The target was a VapC family toxin from a type II toxin-antitoxin system of Nitrospira.

Target sequence: MTGLDTKVLVRYLVQDAPAKSKAATQLIEKQCSQENPGFLNHLVLCETLWILEGCYRQTKETLVKTIEHVLRVAQLRVEDPQLVWQALDDYRKSRADFADHLLSRMNGGHDCTTTVTFDRDAGKSPGFSLLQ

Starting nanobody, numbered sequentially along the chain: QVKLEESGGGLVQAGRSLRLSCAASEHLSSLLAMGWFRQAPGKERESVAVIIIVLDMISYADSVKGRFTISRDNAKKTLYLQMNSLKPEDTAVYYCAAMSRRTGSYWSWGQGTQVTVSS

Backbone model:
């Protein structure tokens, strides 16, 4: 099982650097498999979405579809995919960032009854408490 | 939060050059991206040049491509914008900006430096 960093994933998704995007595609589609997947941790997922939104100006709808796609690709394995699906569902219903919802779901998995935040949008979601 | 301080702005004749500097309060390698944005009177803030640090990638607005060069000095924690062949249309307040893991997809902004290009 091969860990993938943010650069490799973004090159694969965006395809804007011909040589490196081709190399990333060959790695994921030709060398990774269901038996020997590429591994994506939560940090890489969050960084990828931040870059796609902040630098590539992708919409929330596109970001949602991107995470869904990554979760369904047989050649890729995501860290704790049930938490990621839950965070994605929270993200659809909220103005808060995907990373906020993933943080809340991860904390809940460690018996946290709430996640305290200064972020007013996150504070409206179940699982958060706003600190004023 | 990363603190950003721009310098190097001023009044310059068309066809001449300026170099902007932006001092950051933390190591540039810890950031996701840095860039220069500008806002002319009555217009929206626009991207001029961006380094996506995590990808080792640079992009420029079409209007400045070939004339402006973004660069950085990691040892000095400083971002630069070399602006050559300046035009009156380049007149704006120029902002240094950074993305970090603390800001996520949002940019932190400097206070800006005025660049005025006279014809």
């Amino acid at each position: 099982m091969t860990g993938l960093d943010t650069k490799v994933l973004v090159r694969y998704l965006v395809q804007d650097a011909p040589a490196k995007s081709k190399a990333a595609t060959q790695l994921i589609e030709k060398q990774c498999s269901q038996e020997n997947p590429g591994f994506l941790n939560h940090l890489v997922l969050c960084e990828t979405l931040w870059i796609l939104e902040g630098c590539y100006r992708q919409t929330k709808e596109t970001l949602v579809k991107t995470i869904e796609h990554v979760l369904r690709v047989a050649q890729l394995r995501v860290e704790d995919p049930q938490l990621v699906w839950q965070a994605l569902d929270d993200y659809r219903k909220s103005r808060a960032d995907f990373a906020d919802h993933l943080l809340s779901r991860m904390n809940g998995g460690h018996d946290c009854t709430t996640t305290v935040t200064f972020d007013r949008d996150a504070g409206k979601s179940p699982g958060f408490s706003l600190l004023q | 939060q990363v603190k950003l301080e721009e310098s190097g702005g001023g009044l310059v004749q068309a066809g001449r050059s300026l170099r902007l500097s932006c001092a950051a309060s933390e190591h540039l390698s810890s950031l996701l991206a840095m860039g220069w944005f500008r806002q002319a009177p009555g217009k929206e803030r626009e991207s001029v040049a961006v380094i996506i640090i995590v990808l080792d990638m640079i992009s420029y607005a079409d209007s400045v491509k070939g004339r402006f060069t973004i660069s950085r000095d990691n040892a000095k924690k400083t971002l630069y914008l070399q602006m050559n062949s300046l035009k009156p249309e380049d007149t704006a307040v120029y902002y240094c900006a950074a993305m970090s893991r603390r800001t996520g997809s949002y940019w932190s902004w400097g206070q800006g430096t005025q660049v005025t290009v006279s014809s």

Nothing here was measured: every structure was computed, and every effect on binding was judged from how a prediction model rated the interface.

## Variant 1: Leu55Phe

We began in the binder's CDR2 with Leu55Phe, and predicted affinity fell sharply. The leucine had nestled against target Lys7, Val10 and Tyr56, while its backbone hydrogen-bonded to target Arg11. With phenylalanine, the binder could not be placed reliably, perhaps because a rigid ring fitted that space poorly.

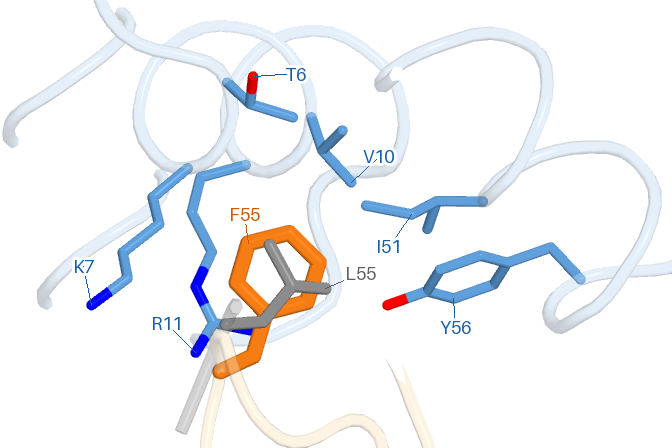
Leu55Phe, with the old side chain in gray, the new one in orange, and target residues including Lys7, Val10, Arg11 and Tyr56 in blue. The close-ups each come from a single predicted structure, whose polar contacts are dashed; some don't hold up in repeat predictions, and the text doesn't count them.

## Variant 2: Leu32Ile and Ser105Asn

The calculation strongly disfavored Leu32Ile in CDR1 together with Ser105Asn in CDR3. Both original residues had rested on target Trp50, with the leucine also touching target Glu47 and the serine hydrogen-bonding to target Glu53. These were modest changes in shape, yet no dependable complex emerged, and either could have been responsible.

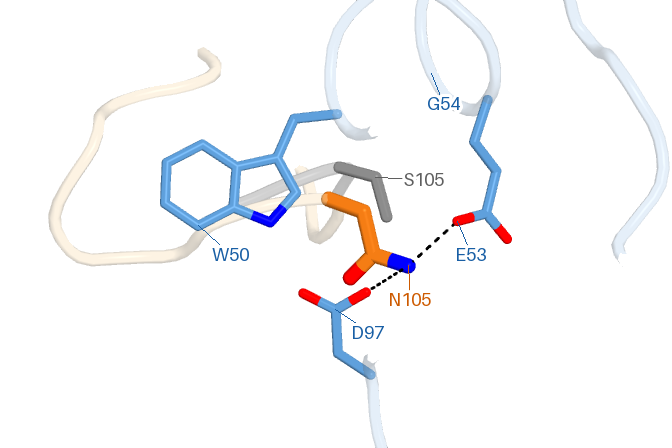
Ser105Asn beside target Trp50, Glu53 and Gly54.

## Variant 3: Arg101Lys and Gly104Met

Next came Arg101Lys and Gly104Met, both in CDR3, a pair predicted to be very harmful. The arginine had formed a salt bridge with target Glu47 and lain against target Trp50, which the glycine only grazed. Lysine kept the positive charge, but in this combination that was not enough to preserve a well-defined binding mode.

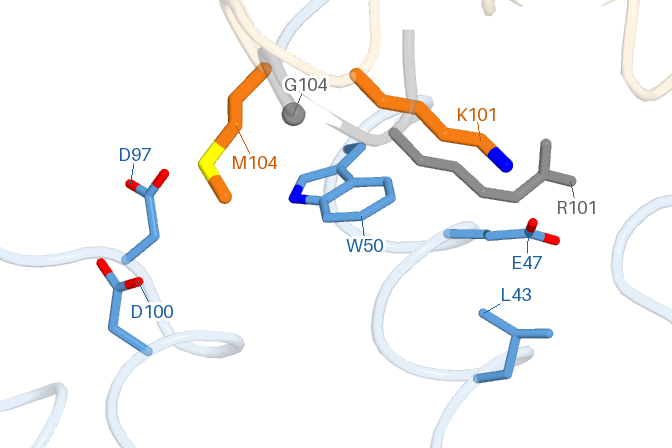
Arg101Lys and Gly104Met with target Glu47, Trp50, Asp97 and Asp100.

## Variant 4: Ile52Leu and Gly104Leu

With Ile52Leu in CDR2 and Gly104Leu in CDR3, predicted affinity was far lower. The isoleucine had fitted against target Cys55 and Tyr56. Moving its branch point may have spoiled that fit, but the variant's placement was uncertain, and replacing the glycine could have mattered as much.

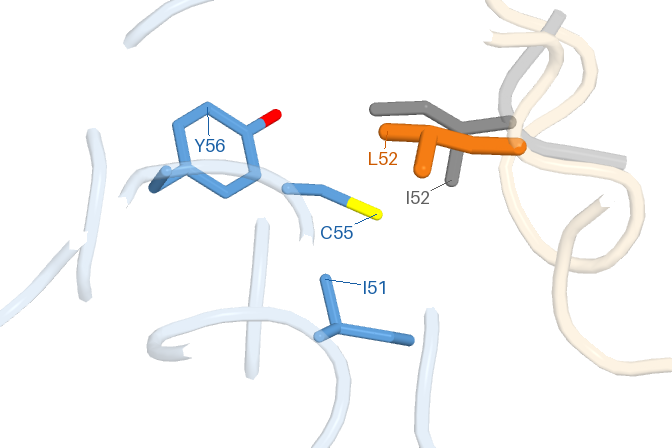
Ile52Leu next to target Ile51, Cys55 and Tyr56.

## Variant 5: Leu55Trp and Met99Tyr

Leu55Trp and Met99Tyr put aromatic rings into CDR2 and CDR3, and predicted affinity dropped steeply. The methionine had lain against target Gly54 and Cys55. No trustworthy arrangement resulted, so crowding where the aliphatic side chains had been was only a plausible explanation.

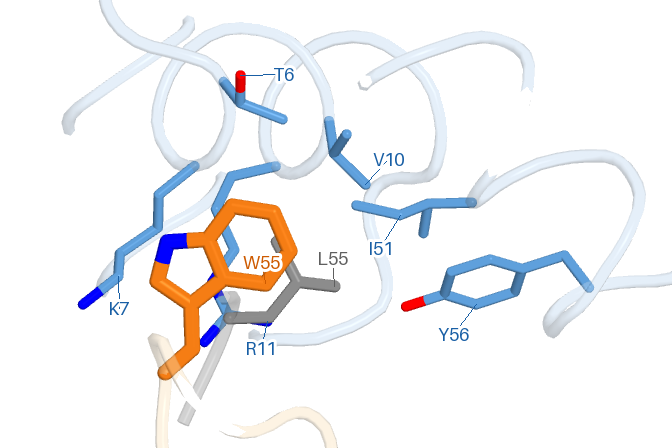
Leu55Trp, with the variant overlaid on the earlier design's pose, near target Lys7, Val10, Arg11 and Tyr56.

## Variant 6: Gly104Pro

Gly104Pro, made alone, was heavily disfavored by the calculation. The glycine had hardly reached target Trp50, yet proline left the binder without a clear position. Since there was so little contact to lose, proline's constrained backbone may have distorted CDR3.

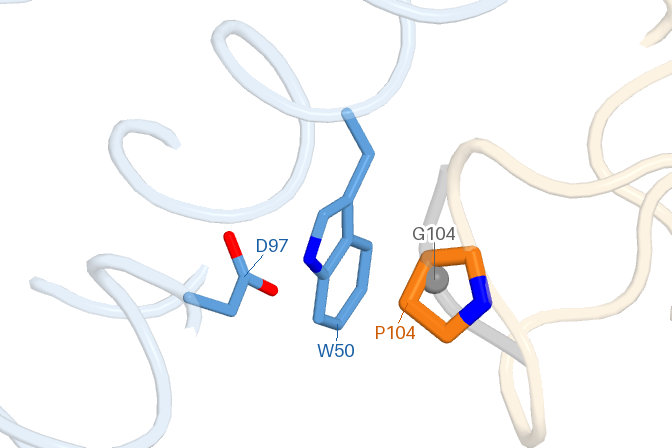
Gly104Pro with target Trp50 and Asp97.

## Variant 7: Ala33Leu and Leu55Lys

Combining Ala33Leu in CDR1 with Leu55Lys was predicted to be severely harmful. The alanine had just brushed target Cys55, and the lysine put a positive charge where leucine had sat near target Lys7 and Arg11. Added bulk or repulsion could have contributed, but the modelled complex was too uncertain to tell.

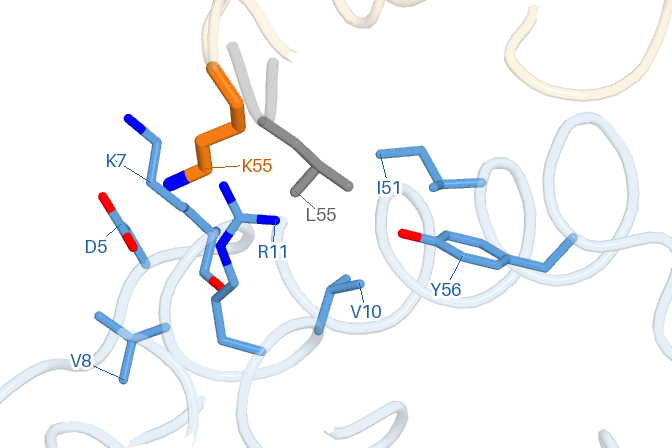
Leu55Lys, with the variant overlaid on the earlier design's pose, near target Lys7, Val10, Arg11 and Tyr56.

## Variant 8: Leu32Phe and Asp56Thr

Leu32Phe, paired with Asp56Thr in CDR2, gave much lower predicted affinity. Phenylalanine met target Glu47 and Trp50, as leucine had. Threonine gave up the aspartate's faint contacts with target Lys7 and Arg11, while binder Leu55 gained packing against that arginine. These contacts did not explain so large a loss. The starting design remained the running best.

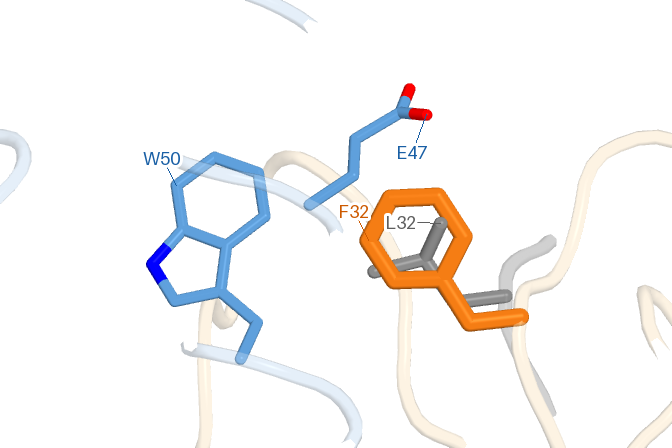
Leu32Phe against target Glu47 and Trp50.

## Variant 9: Met57Ser

Met57Ser shortened a CDR2 side chain, and predicted affinity rose. Methionine had leaned on target Arg11 and Asp16, whereas serine only skimmed the arginine. Meanwhile, binder Leu55 came to pack against target Arg11. That adjustment may have helped, or a polar group may have suited this charged patch better than methionine. This variant became the running best.

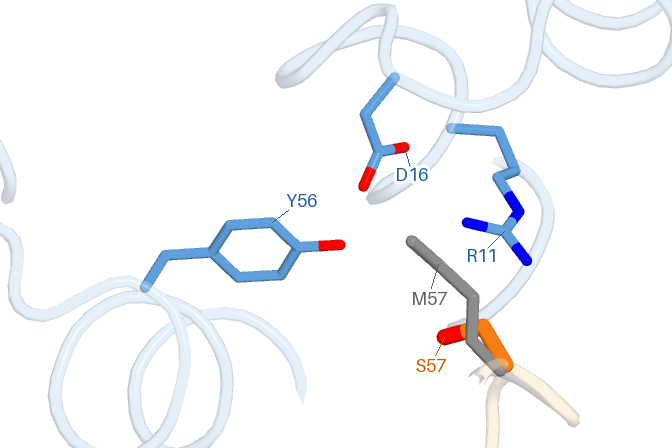
Met57Ser near target Arg11, Asp16 and Tyr56.

## Variant 10: Arg102Ser and Gly104Arg

Adding Arg102Ser and Gly104Arg in CDR3 was predicted to be helpful. Binder position 102 had no consistent target contact before or after. The new Arg104, however, stretched along target Trp50 and formed salt bridges with target Asp97 and Asp100. That made it the likelier contributor, although the substitutions were not tested separately. Both were carried into the running best.

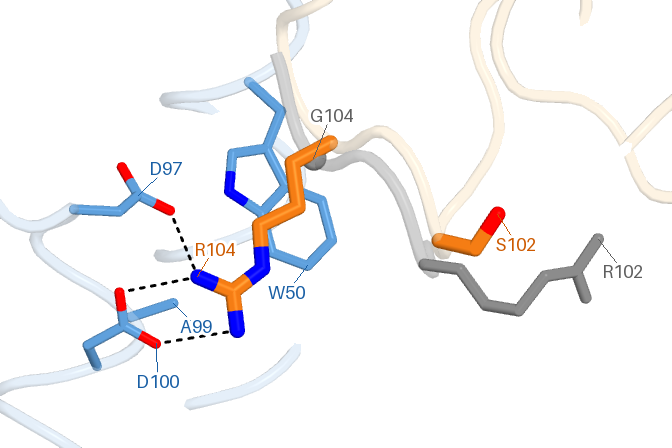
Gly104Arg and Arg102Ser with target Trp50, Asp97 and Asp100.

## Variant 11: Asp56Ser

Asp56Ser was predicted to be harmless, leaving affinity about level with the running best. It exchanged a glancing contact with target Arg11 for one with target Lys7, suggesting that the aspartate had contributed little. The substitution was not kept.

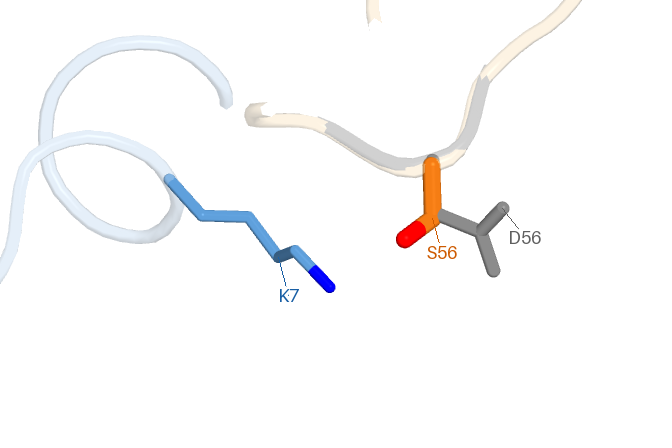
Asp56Ser beside target Lys7.

## Variant 12: Asp56Glu and Met99Phe

With Asp56Glu and Met99Phe, predicted affinity fell a long way. The longer glutamate reached target Lys7 to make a salt bridge. Phenylalanine kept the methionine's contact with target Gly54 but traded target Cys55 for Trp50, and binder Ser105 lost its packing against that tryptophan. The ring may have disturbed how CDR3 sat. Whatever the cause, a new salt bridge did not guarantee a better variant.

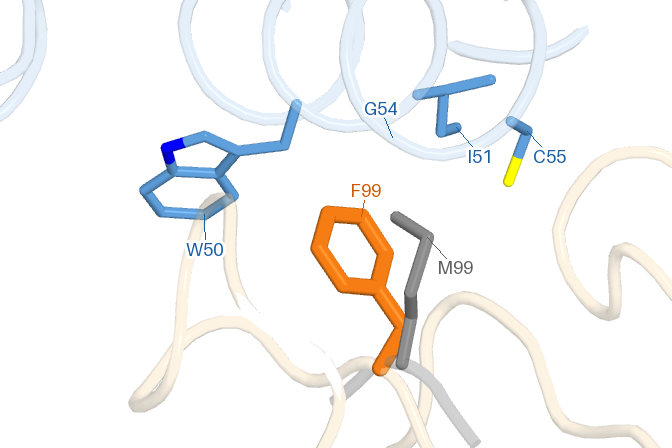
Met99Phe among target Trp50, Ile51, Gly54 and Cys55.

## Variant 13: Arg104Asp

The charge reversal Arg104Asp was strongly disfavored by the calculation. It removed the arginine's contacts with target Trp50, Asp97 and Asp100 and left a negative charge near target Asp119. Elsewhere, binder Ser105 let go of target Glu53 and binder Leu55 left target Tyr56, although binder Met99 gained target Trp50. This single substitution supported the inference that arginine complemented the target's acidic patch.

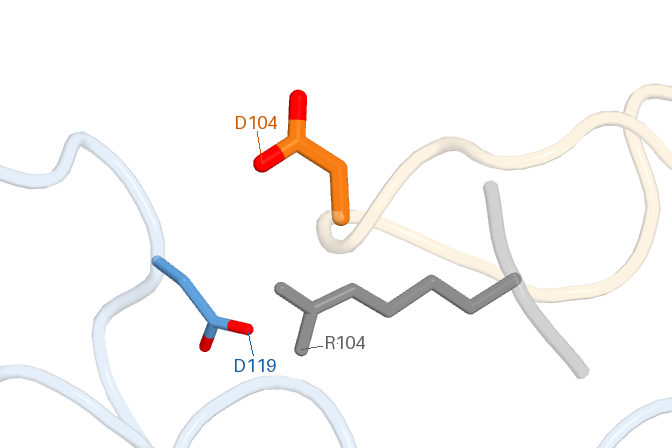
Arg104Asp near target Asp119, with the old binder overlaid on the new pose.

## Variant 14: Ile52Pro and Ser57Ala

Back in CDR2, Ile52Pro with Ser57Ala lowered predicted affinity greatly. Proline retained the contact with target Cys55 but lost target Tyr56, while alanine lightly touched target Arg11 and Asp16. Reduced packing or backbone strain from proline seemed the likelier cause, though this pair could not establish it.

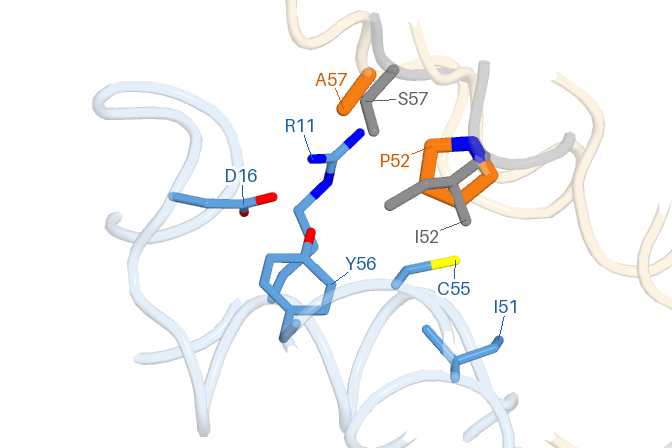
Ile52Pro and Ser57Ala with target Arg11, Asp16, Cys55 and Tyr56.

## Variant 15: Ser105Tyr

On its own, Ser105Tyr was predicted to be highly harmful. Serine had tucked against target Trp50 and Glu53, hydrogen-bonding to the latter. Tyrosine also offered a hydroxyl, but the binder no longer docked convincingly. The site probably had too little room for the ring.

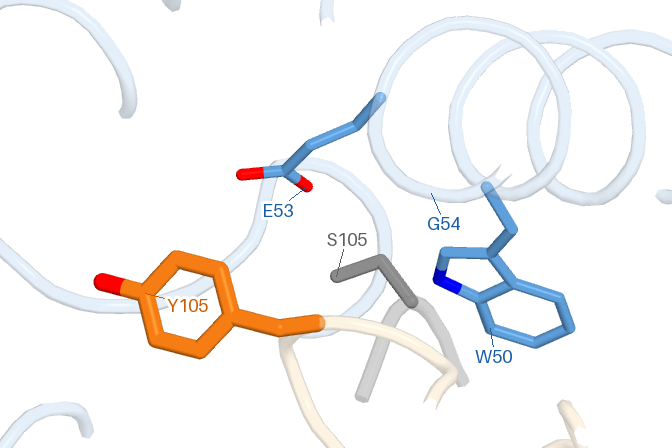
Ser105Tyr beside target Trp50, Glu53 and Gly54.

## Variant 16: Ser57Trp and Arg101Tyr

Ser57Trp together with Arg101Tyr gave higher predicted affinity than the running best. Tryptophan spread across target Arg11, Asp16 and Ala17. Tyrosine replaced the salt bridge to target Glu47 with a hydrogen bond and lay against both that residue and target Trp50.

Neighboring contacts shifted too. Binder Leu55 gained target Thr6 but lost its packing and backbone hydrogen bond with target Arg11, and target Ile51 met binder Met99 instead of binder Val54. Broader aromatic contact may have outweighed the losses, though neither substitution could be credited alone. Both were kept.

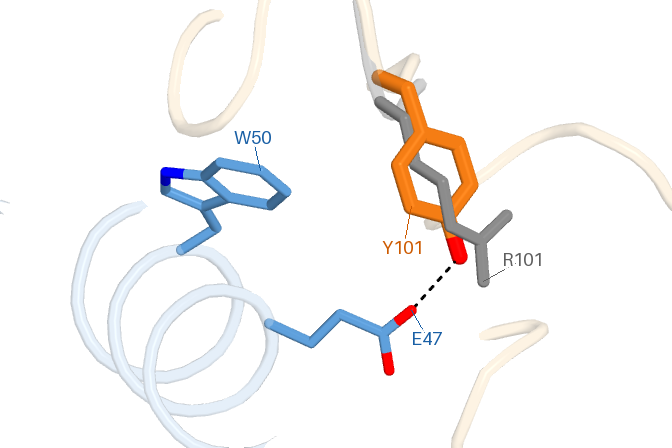
Arg101Tyr against target Glu47 and Trp50.

## The resulting design

Variant 16 was the overall best, carrying Met57Trp, Arg101Tyr, Arg102Ser and Gly104Arg relative to the start. Its interface was modelled with confidence, and its predicted affinity was far higher than the starting nanobody's.

Final sequence: QVKLEESGGGLVQAGRSLRLSCAASEHLSSLLAMGWFRQAPGKERESVAVIIIVLDWISYADSVKGRFTISRDNAKKTLYLQMNSLKPEDTAVYYCAAMSYSTRSYWSWGQGTQVTVSS

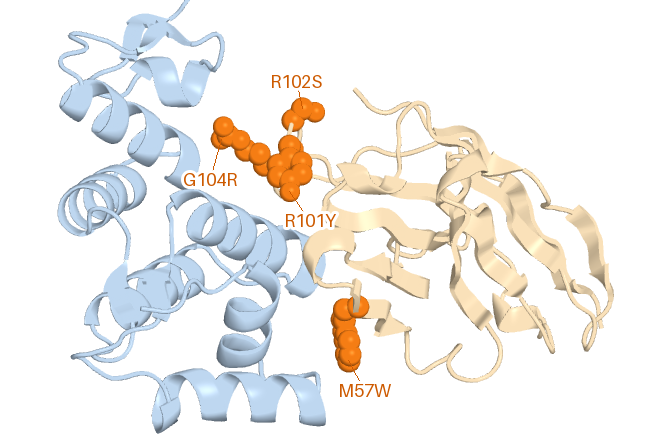
The whole final complex, with the target in pale blue, the binder in pale orange, and side chains that differ from the start as orange spheres.

## What this target wanted from a binder

The predictions favored a binder that surrounded target Trp50 while pairing with nearby acidic residues. In the binder's CDR3, that meant a long, positive Arg104 for target Asp97 and Asp100, a small, polar Ser105 for target Glu53, and a side chain at 101 able both to pack and to bond with target Glu47. Tyrosine served there when accompanied by tryptophan at binder position 57, where serine had also outperformed methionine.

The calculation also favored keeping the binder's aliphatic contacts: Leu32 on target Trp50, Ile52 and Met99 around target Ile51 and Cys55, and Leu55 by target Lys7 and Val10. Of these, only Leu55 was substituted alone. Binder Trp107, hydrogen-bonded to the backbone of target Gly54, was never varied.

The clearest things to avoid in the binder, according to the predictions, were an aromatic ring at 55 or 105, and proline or a negative charge at 104.